# Mutating a minibinder against a Devosia cyclophilin-like domain

A methionine sat on a strand of the target, offering a flexible, greasy side chain in a site bordered by prolines and charged residues. The target was the cyclophilin TM1367-like domain-containing protein from an unclassified Devosia, possibly just one domain of it, and its partner was an 83-residue minibinder. Every structure and binding effect here was predicted, and none was measured.

Target sequence: MKLAIGPHTCTIDLLDDAAPQTVRGITRLLPLETVLGHAKFAGEELIFMIPEMFERENIVGSVAPGDVAYYPDRQTICIFYGDIVPFAKVGLVGKVSSGLDTLRRIGPSLWAQPCNITVSLEA

Starting binder: GITDEEIERILKKSKSKNALLKELWKLYFSAEEEAESEEEGSEEAIGLEKARRILRAVMKLPPGDNNEEGLARVVRRHLYENQ

Co-folded model of the target and the binder:
């Protein structure tokens, strides 16, 4: 899965085996125009909304930089780009496969200025 | 909380799907933070849910859809529903 963030690109490997229903559901929504912004509570975390709800899959108690999760309460995909202690259990759906360093550099700027993005299948 | 007037103002100044999405995103997630202590069913919670439905509906439009009349129709359908 590829994110076009202005001049930047980030890729995410989706966890087909661990979160099969969520991954298939996300894939059916692509290509998607949405907005990438910064989470306000969780430290180094970026979020974008998707227009569908899925039940949580692949629930974990901890995350690492590059982990990608789905949070159904707000229909958001969460991208953890740095050190974070999640407040609650999250459902992992992917891992950043390229562009994590880019997310670390641009992430803080998204606090005040969210960015229009396109999310697509990598072809 | 989020009012019909705020959403209408955003709609009128947004010339494209992407401009509208960005402004609705800012409105929704800013108000969500302010409403963190709100009880379910309150006027703030109702306005927040309306804004979320509008944001979801706009995202479902085809990529590159910049038809201002189409955008207004979608937003106002959710904004001014009487039932």
């Amino acid at each position: 899965m590829k994110l076009a963030i202005g001049p930047h690109t980030c890729t995410i490997d989706l966890l087909d085996d661990a979160a099969p229903q969520t991954v298939r559901g996300i894939t059916r929504l692509l290509p998607l125009e949405t907005v990438l912004g910064h989470a306000k509570f969780a430290g180094e975390e970026l979020i974008f909304m998707i227009p569908e709800m899925f039940e949580r899959e692949n629930i974990v108690g901890s995350v690492a930089p590059g982990d990608v999760a789905y949070y159904p309460d707000r229909q958001t995909i969460c991208i953890f780009y740095g050190d974070i202690v999640p407040f609650a259990k999250v459902g992992l759906v992917g891992k950043v496969s390229s562009g994590l360093d880019t997310l670390r550099r641009i992430g803080p700027s998204l606090w005040a200025q969210p960015c229009n993005i396109t999310v697509s299948l990598e072809a | 909380g989020i009012t019909d007037e705020e959403i209408e103002r955003i709609l009128k100044k947004s010339k494209s799907k992407n401009a509208l999405l960005k402004e609705l995103w800012k409105l929704y997630f800013s108000a969500e933070e302010e409403a963190e202590s709100e009880e379910e069913g309150s006027e703030e919670a109702i306005g927040l849910e309306k804004a979320r439905r509008i944001l979801r509906a706009v995202m479902k439009l085809p990529p590159g859809d910049n038809n201002e009349e189409g955008l207004a129709r979608v937003v106002r359908r959710h904004l001014y529903e009487n039932q």

That methionine was the target's Met49. In the starting model, binder helices 2 and 3 met over it, and a binder loop reached the target's Pro31 and Glu33. Each trial made a pair of binder mutations in the incumbent, the best design up to that point, so neither mutation could be judged alone.

## p.Lys26Ile and p.Pro63Lys

With p.Lys26Ile and p.Pro63Lys, computed binding stayed about level. Isoleucine rested on the target's Pro114, as lysine had. The new loop lysine lost proline's contacts with target Pro31 and Glu33, and binder Gly64 lost its backbone hydrogen bond to that glutamate. A new hydrogen bond from binder Lys22 to the Pro114 backbone may have compensated. The starting design remained the incumbent.

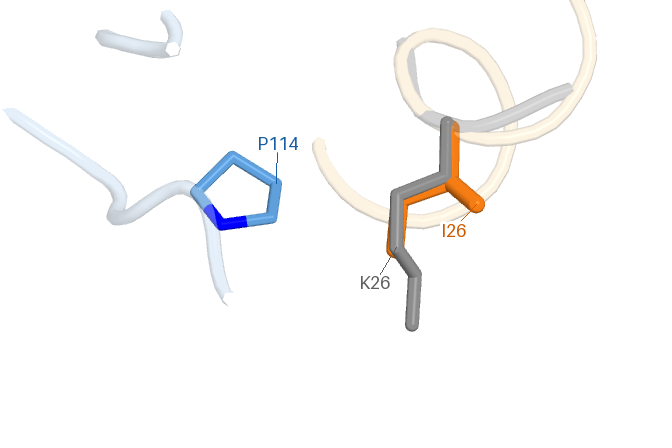
The p.Lys26Ile mutation beside target Pro114, with the old side chain gray, the new one orange and target residues blue. Only one of the repeated predictions is pictured each time, with dashes for its possible hydrogen bonds; the description keeps to bonds found in a majority of the models.

## p.Lys17Tyr and p.Pro63Tyr

The calculation disfavored p.Lys17Tyr with p.Pro63Tyr. Lys17, on helix 2, had formed a salt bridge with the target's Glu33, which neutral tyrosine could not do. Both tyrosines only grazed that glutamate, and the Gly64 hydrogen bond disappeared. New contacts from binder Leu21 and Met59 apparently fell short of repaying this, and the pair was dropped.

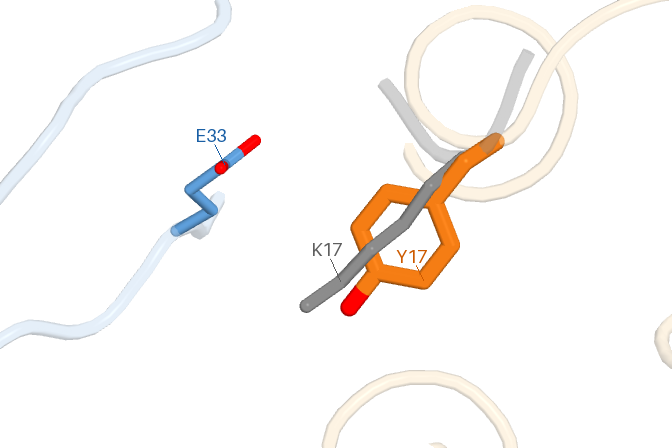
The p.Lys17Tyr mutation near target Glu33.

## p.Lys22Leu and p.Pro63Leu

The design carrying p.Lys22Leu and p.Pro63Leu was expected to be a stronger binder. On helix 2, position 22 moved from the target's Asn116 to Pro114 and Cys115, nonpolar neighbors that plausibly suited leucine. In the loop, Leu63 kept proline's partners and added target Leu32. Binder Asn18 also gained a hydrogen bond to target Glu33. Both leucines entered the incumbent.

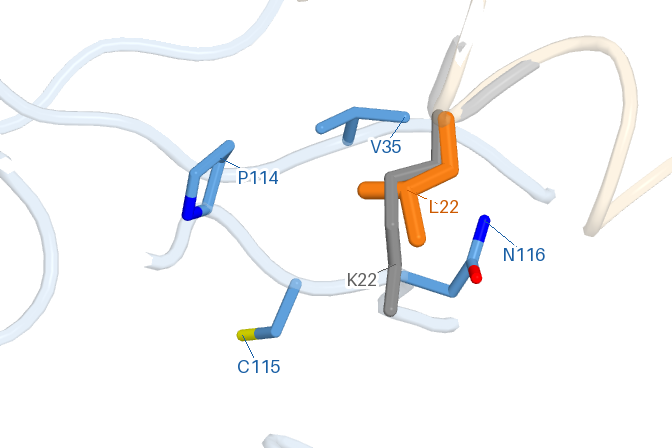
The p.Lys22Leu mutation among target Val35, Pro114, Cys115 and Asn116.

## p.Leu21Phe and p.Pro62Glu

Computed binding went down with p.Leu21Phe and p.Pro62Glu. Leu21 had leaned on the target's Glu33, whereas phenylalanine lay against Thr34 and Val35. In the loop, Glu62 lost the faint touch that proline had made with the same glutamate. The Lys17 salt bridge also broke, perhaps because the larger ring shifted helix 2. Neither mutation was kept.

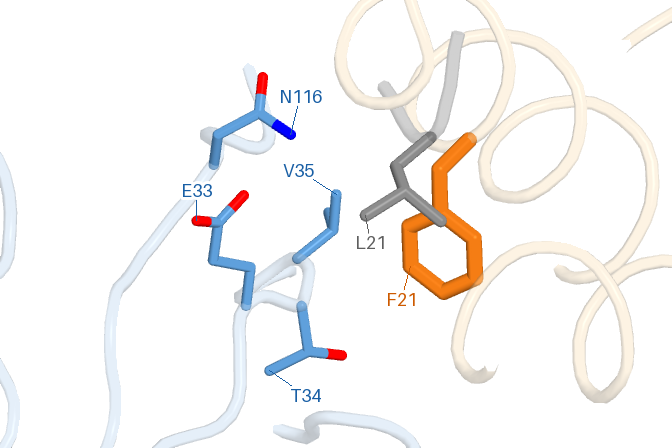
The p.Leu21Phe mutation with target Glu33, Thr34, Val35 and Asn116.

## p.Leu55Met and p.Lys60Phe

Combining p.Leu55Met and p.Lys60Phe on helix 3 gave what was expected to be a much weaker binder. Methionine retained leucine's contact with target Met49. Phenylalanine stayed on target Pro51 and reached Leu29, but surrendered lysine's salt bridge with Glu52. Losing that charge pair, along with some packing by binder Phe29, Met59 and Leu63, was a likely cost. The incumbent stood.

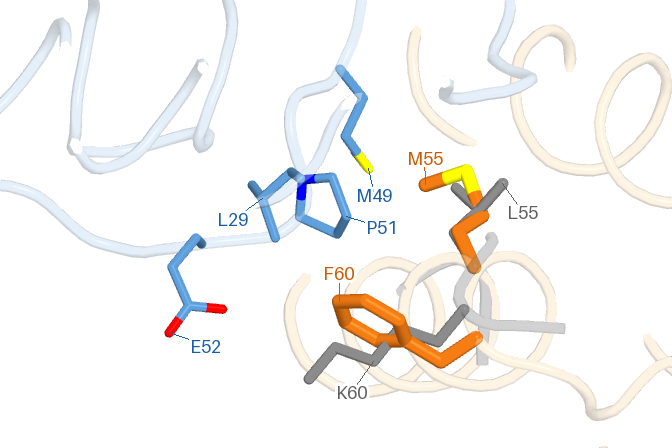
The p.Lys60Phe and p.Leu55Met mutations with target Leu29, Met49, Pro51 and Glu52.

## p.Lys17Tyr and p.Glu32Gln

Together, p.Lys17Tyr and p.Glu32Gln were strongly disfavored by the calculation. Tyrosine touched the target's Glu33 and glutamine touched its Arg74, but the salt bridge at each position was gone, as was the hydrogen bond from binder Asn18 to that glutamate. The trial could not show which loss mattered more, and both mutations were discarded.

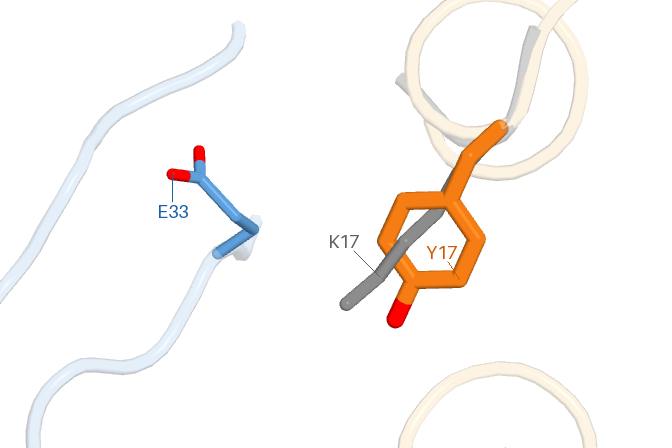
The p.Lys17Tyr mutation next to target Glu33.

## p.Gly1Ser and p.Trp25Phe

Computed binding went up after p.Gly1Ser and p.Trp25Phe. Position 1 had no lasting contact with the target in either form. Tryptophan, on helix 2, had spread over target Val35, Gly37, Ile47 and Pro114, while phenylalanine sat against Val35 and Met49. Binder Met59 also reached target Thr34. The smaller ring may have let the helices settle more comfortably, although the serine's share was untested. Both were carried forward.

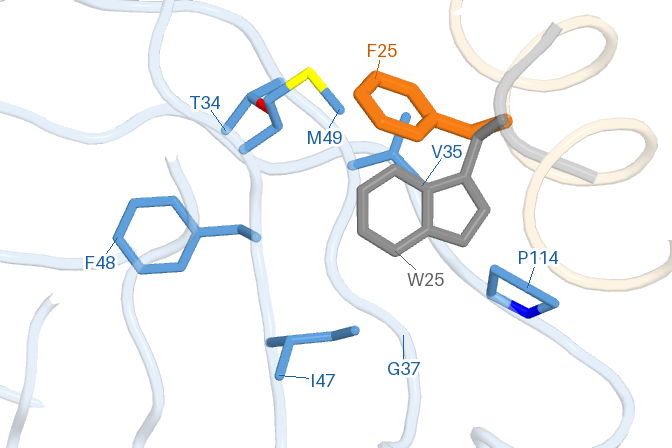
The p.Trp25Phe mutation among target residues including Val35, Gly37, Ile47, Met49 and Pro114.

## p.Lys17His and p.Leu22Pro

With p.Lys17His and p.Leu22Pro, computed binding fell sharply. Histidine, shorter and usually uncharged, merely brushed the target's Glu33 and made no salt bridge. Proline traded leucine's contact with target Cys115 for Val35 and Asn116. Lacking a backbone amide hydrogen, it may also have strained helix 2. Hydrogen bonds from binder Asn18 and Arg56 vanished too, and the incumbent was retained.

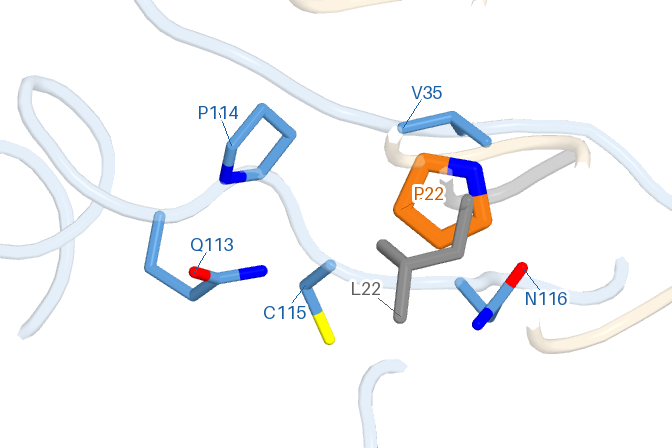
The p.Leu22Pro mutation near target Val35, Pro114, Cys115 and Asn116.

## p.Asn18Ala and p.Glu32Met

The calculation favored p.Asn18Ala with p.Glu32Met. Alanine gave up asparagine's hydrogen bond to target Glu33 but kept the backbone hydrogen bond to Asn116. Methionine lay along target Arg74 without glutamate's salt bridge, and binder Arg56 gained contact with Met49.

Those contacts did not readily explain the gain. Alanine may have steadied the helix, or methionine may have suited the arginine's hydrocarbon stem. Since this salt bridge proved dispensable, the earlier glutamine trial probably suffered for more than its loss. This design became the incumbent.

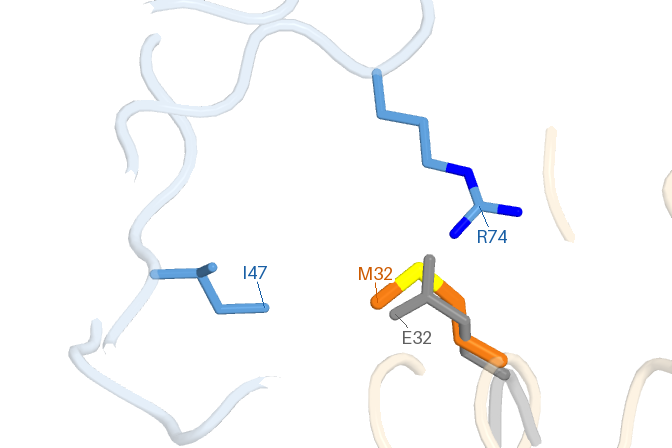
The p.Glu32Met mutation beside target Ile47 and Arg74.

## p.Leu21Tyr and p.Phe25Met

A far weaker binder was expected from p.Leu21Tyr with p.Phe25Met. Leucine had touched target Glu33, and phenylalanine had covered Val35 and Met49. The mutant could not be placed reliably on the target, so its contacts offered no explanation. The pair was set aside.

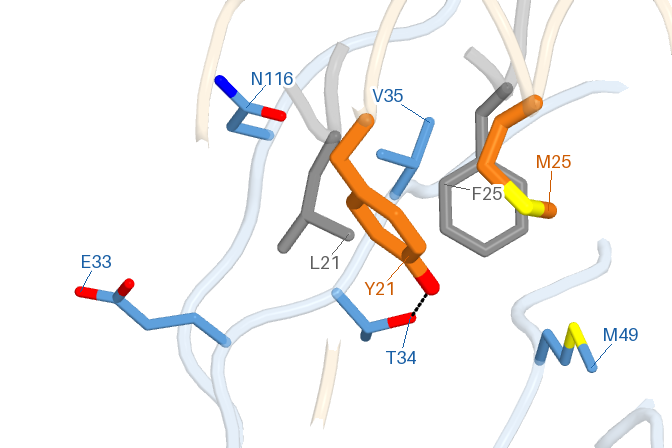
The p.Leu21Tyr and p.Phe25Met mutations with target Glu33, Thr34, Val35 and Met49.

## p.Leu22Lys and p.Phe25Ile

The mutations p.Leu22Lys and p.Phe25Ile lowered computed binding. The restored lysine left target Cys115 for Val35. Isoleucine kept phenylalanine's partners, target Val35 and Met49, while binder Phe29 shifted from Pro114 toward Met49. A branched side chain may have filled this space less well than a flat ring, or the lost leucine may have been responsible. The incumbent held.

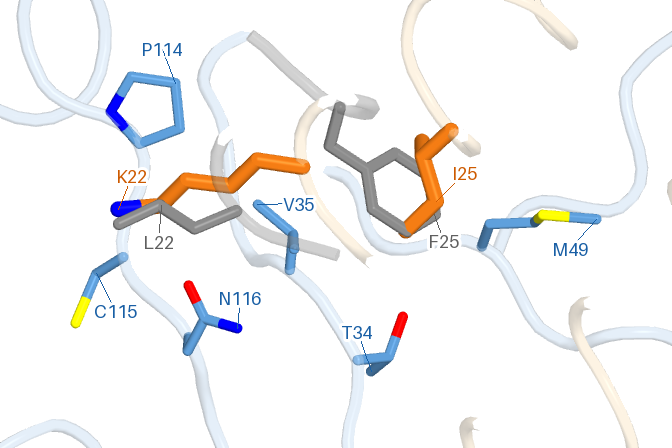
The p.Phe25Ile and p.Leu22Lys mutations with target Val35, Met49, Pro114 and Cys115.

## p.Glu38Gln and p.Met59Leu

The variant with p.Glu38Gln and p.Met59Leu was expected to be a weaker binder. Loop position 38 had no persistent target contact before or after. On helix 3, Met59 had spanned target Leu32, Thr34, Met49, Ile50 and Pro51. Leucine missed Leu32, and binder Phe25 slipped off Met49. Methionine's long, unbranched chain probably fitted this hollow better, and it stayed in the incumbent, as did Glu38.

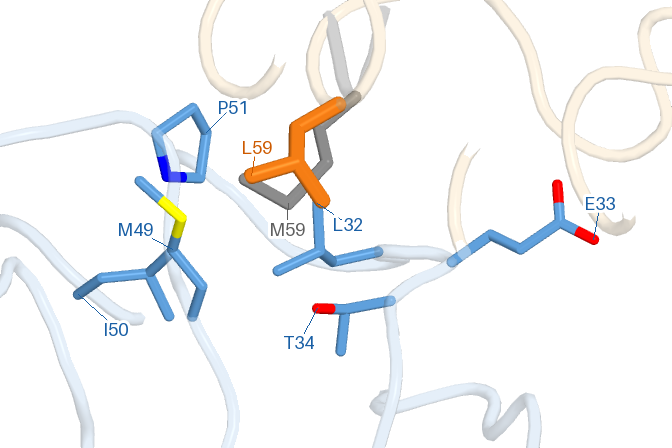
The p.Met59Leu mutation among target Leu32, Thr34, Met49, Ile50 and Pro51.

## p.Arg56Trp and p.Met59Tyr

Computed binding dropped steeply with p.Arg56Trp and p.Met59Tyr. Tryptophan kept arginine's contacts with target Met49 and Pro51 and added Ile50, but lost the hydrogen bond to Gln75. Tyrosine kept all of methionine's partners and hydrogen-bonded to target Thr34 and the Met49 backbone. However, binder Lys17 and Leu21 both left target Glu33, breaking the salt bridge. The bulky rings may have bought local contact by tilting the binder. Neither was adopted.

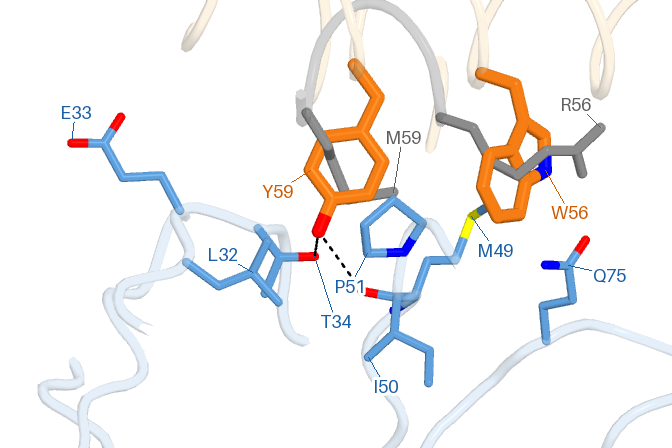
The p.Met59Tyr and p.Arg56Trp mutations with target Thr34, Met49, Ile50, Pro51 and Gln75.

## p.Leu22Tyr and p.Leu63Val

The calculation was essentially indifferent to p.Leu22Tyr with p.Leu63Val. Tyrosine exchanged target Cys115 for Pro114 and Asn116, and hydrogen-bonded to Gln113. The shorter valine held target Pro31 and Glu33 but no longer reached Leu32. Either both were tolerated or their effects canceled, and the incumbent kept its leucines.

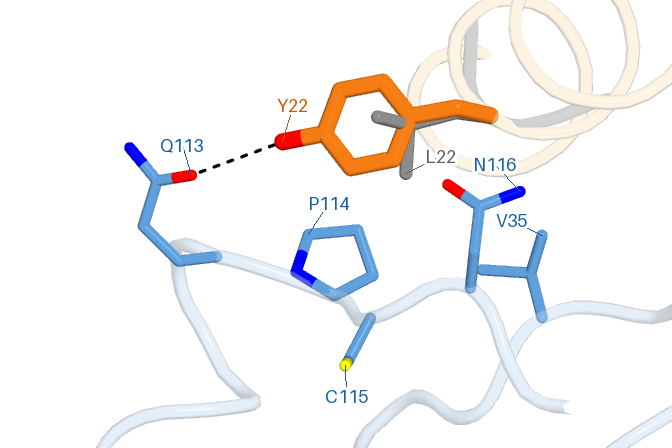
The p.Leu22Tyr mutation near target Gln113, Pro114, Cys115 and Asn116.

## p.Lys17Glu and p.Leu63Trp

The design with p.Lys17Glu and p.Leu63Trp was expected to be a markedly weaker binder. Reversing the charge at position 17 ended its salt bridge and any stable contact with target Glu33, presumably through repulsion. Tryptophan touched that glutamate but lost leucine's hold on target Pro31 and Leu32, and the Gly64 hydrogen bond went as well. The incumbent was unchanged.

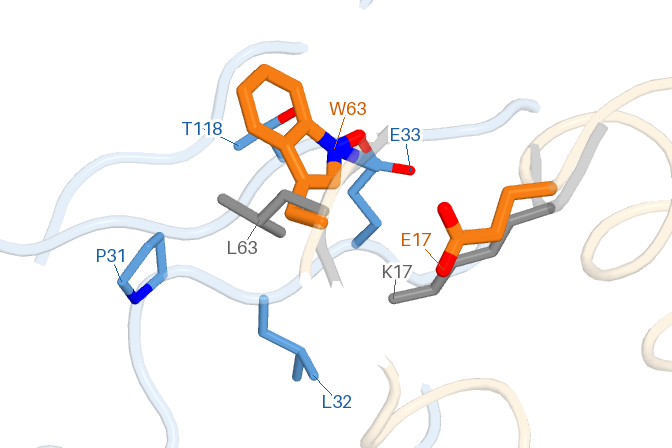
The p.Leu63Trp and p.Lys17Glu mutations with target Pro31, Leu32 and Glu33.

## p.Arg56Gln and p.Lys60Arg

The pair p.Arg56Gln and p.Lys60Arg was disfavored by the calculation. Glutamine preserved the hydrogen bond to target Gln75 but lost contact with Met49. Arg60 hydrogen-bonded to the backbone of target Pro51 and no longer formed lysine's salt bridge with Glu52, suggesting that placement mattered as well as charge. Both were left out.

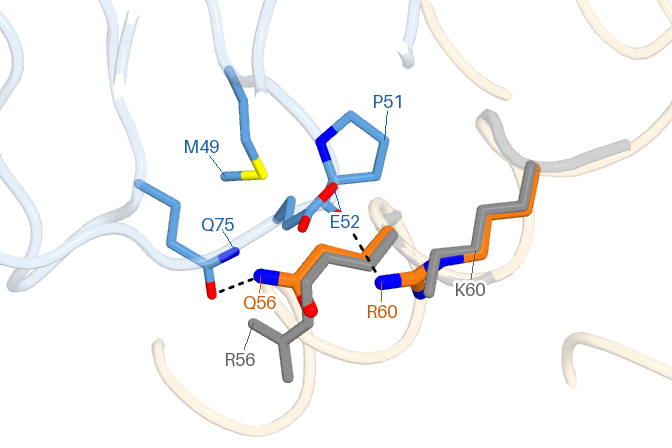
The p.Arg56Gln and p.Lys60Arg mutations with target Met49, Pro51, Glu52 and Gln75.

## The resulting design and the target's preferences

The best design carried p.Gly1Ser, p.Asn18Ala, p.Lys22Leu, p.Trp25Phe, p.Glu32Met and p.Pro63Leu. It was expected to be a much stronger binder than the start, and its interface was modelled with confidence.

Final binder: SITDEEIERILKKSKSKAALLLELFKLYFSAMEEAESEEEGSEEAIGLEKARRILRAVMKLPLGDNNEEGLARVVRRHLYENQ

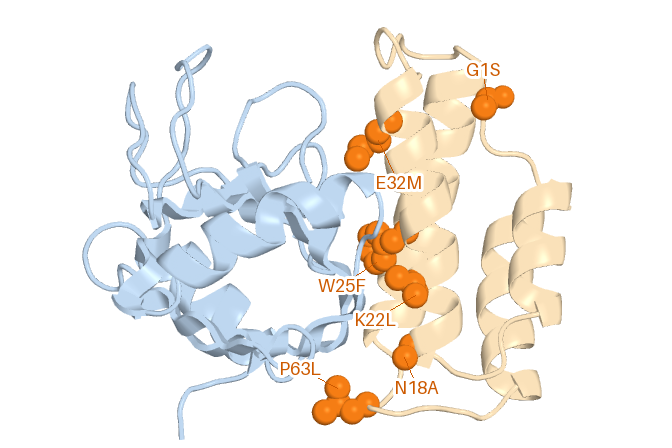
The final complex, with the target pale blue, the binder pale orange and side chains that differ from the start as orange spheres.

As far as paired mutations could show, the predictions favored a nonpolar center of moderate bulk. Binder Phe25, Leu55 and Met59 gathered around target Met49, with Phe29 nearby on Gly37, Ile47 and Pro114. Phenylalanine was preferred at 25 and flexible methionine at 59, while Arg56 both covered Met49 and hydrogen-bonded to Gln75.

At the edges, the predictions favored binder Lys17 opposite target Glu33 and Lys60 opposite Glu52, since every trial replacing either lysine lowered computed binding. Leucine suited binder positions 21, 22 and 63, although tyrosine at 22 with valine at 63 did about as well. Alanine at 18 and methionine at 32 were favored together, so target Arg74 needed no salt bridge from position 32.

The predictions argued against proline at binder position 22, aromatic rings at 21 or 63, and large rings at 56 and 59 together. Above all, they disfavored added contact that came at the expense of the salt bridges to the target's Glu33 and Glu52.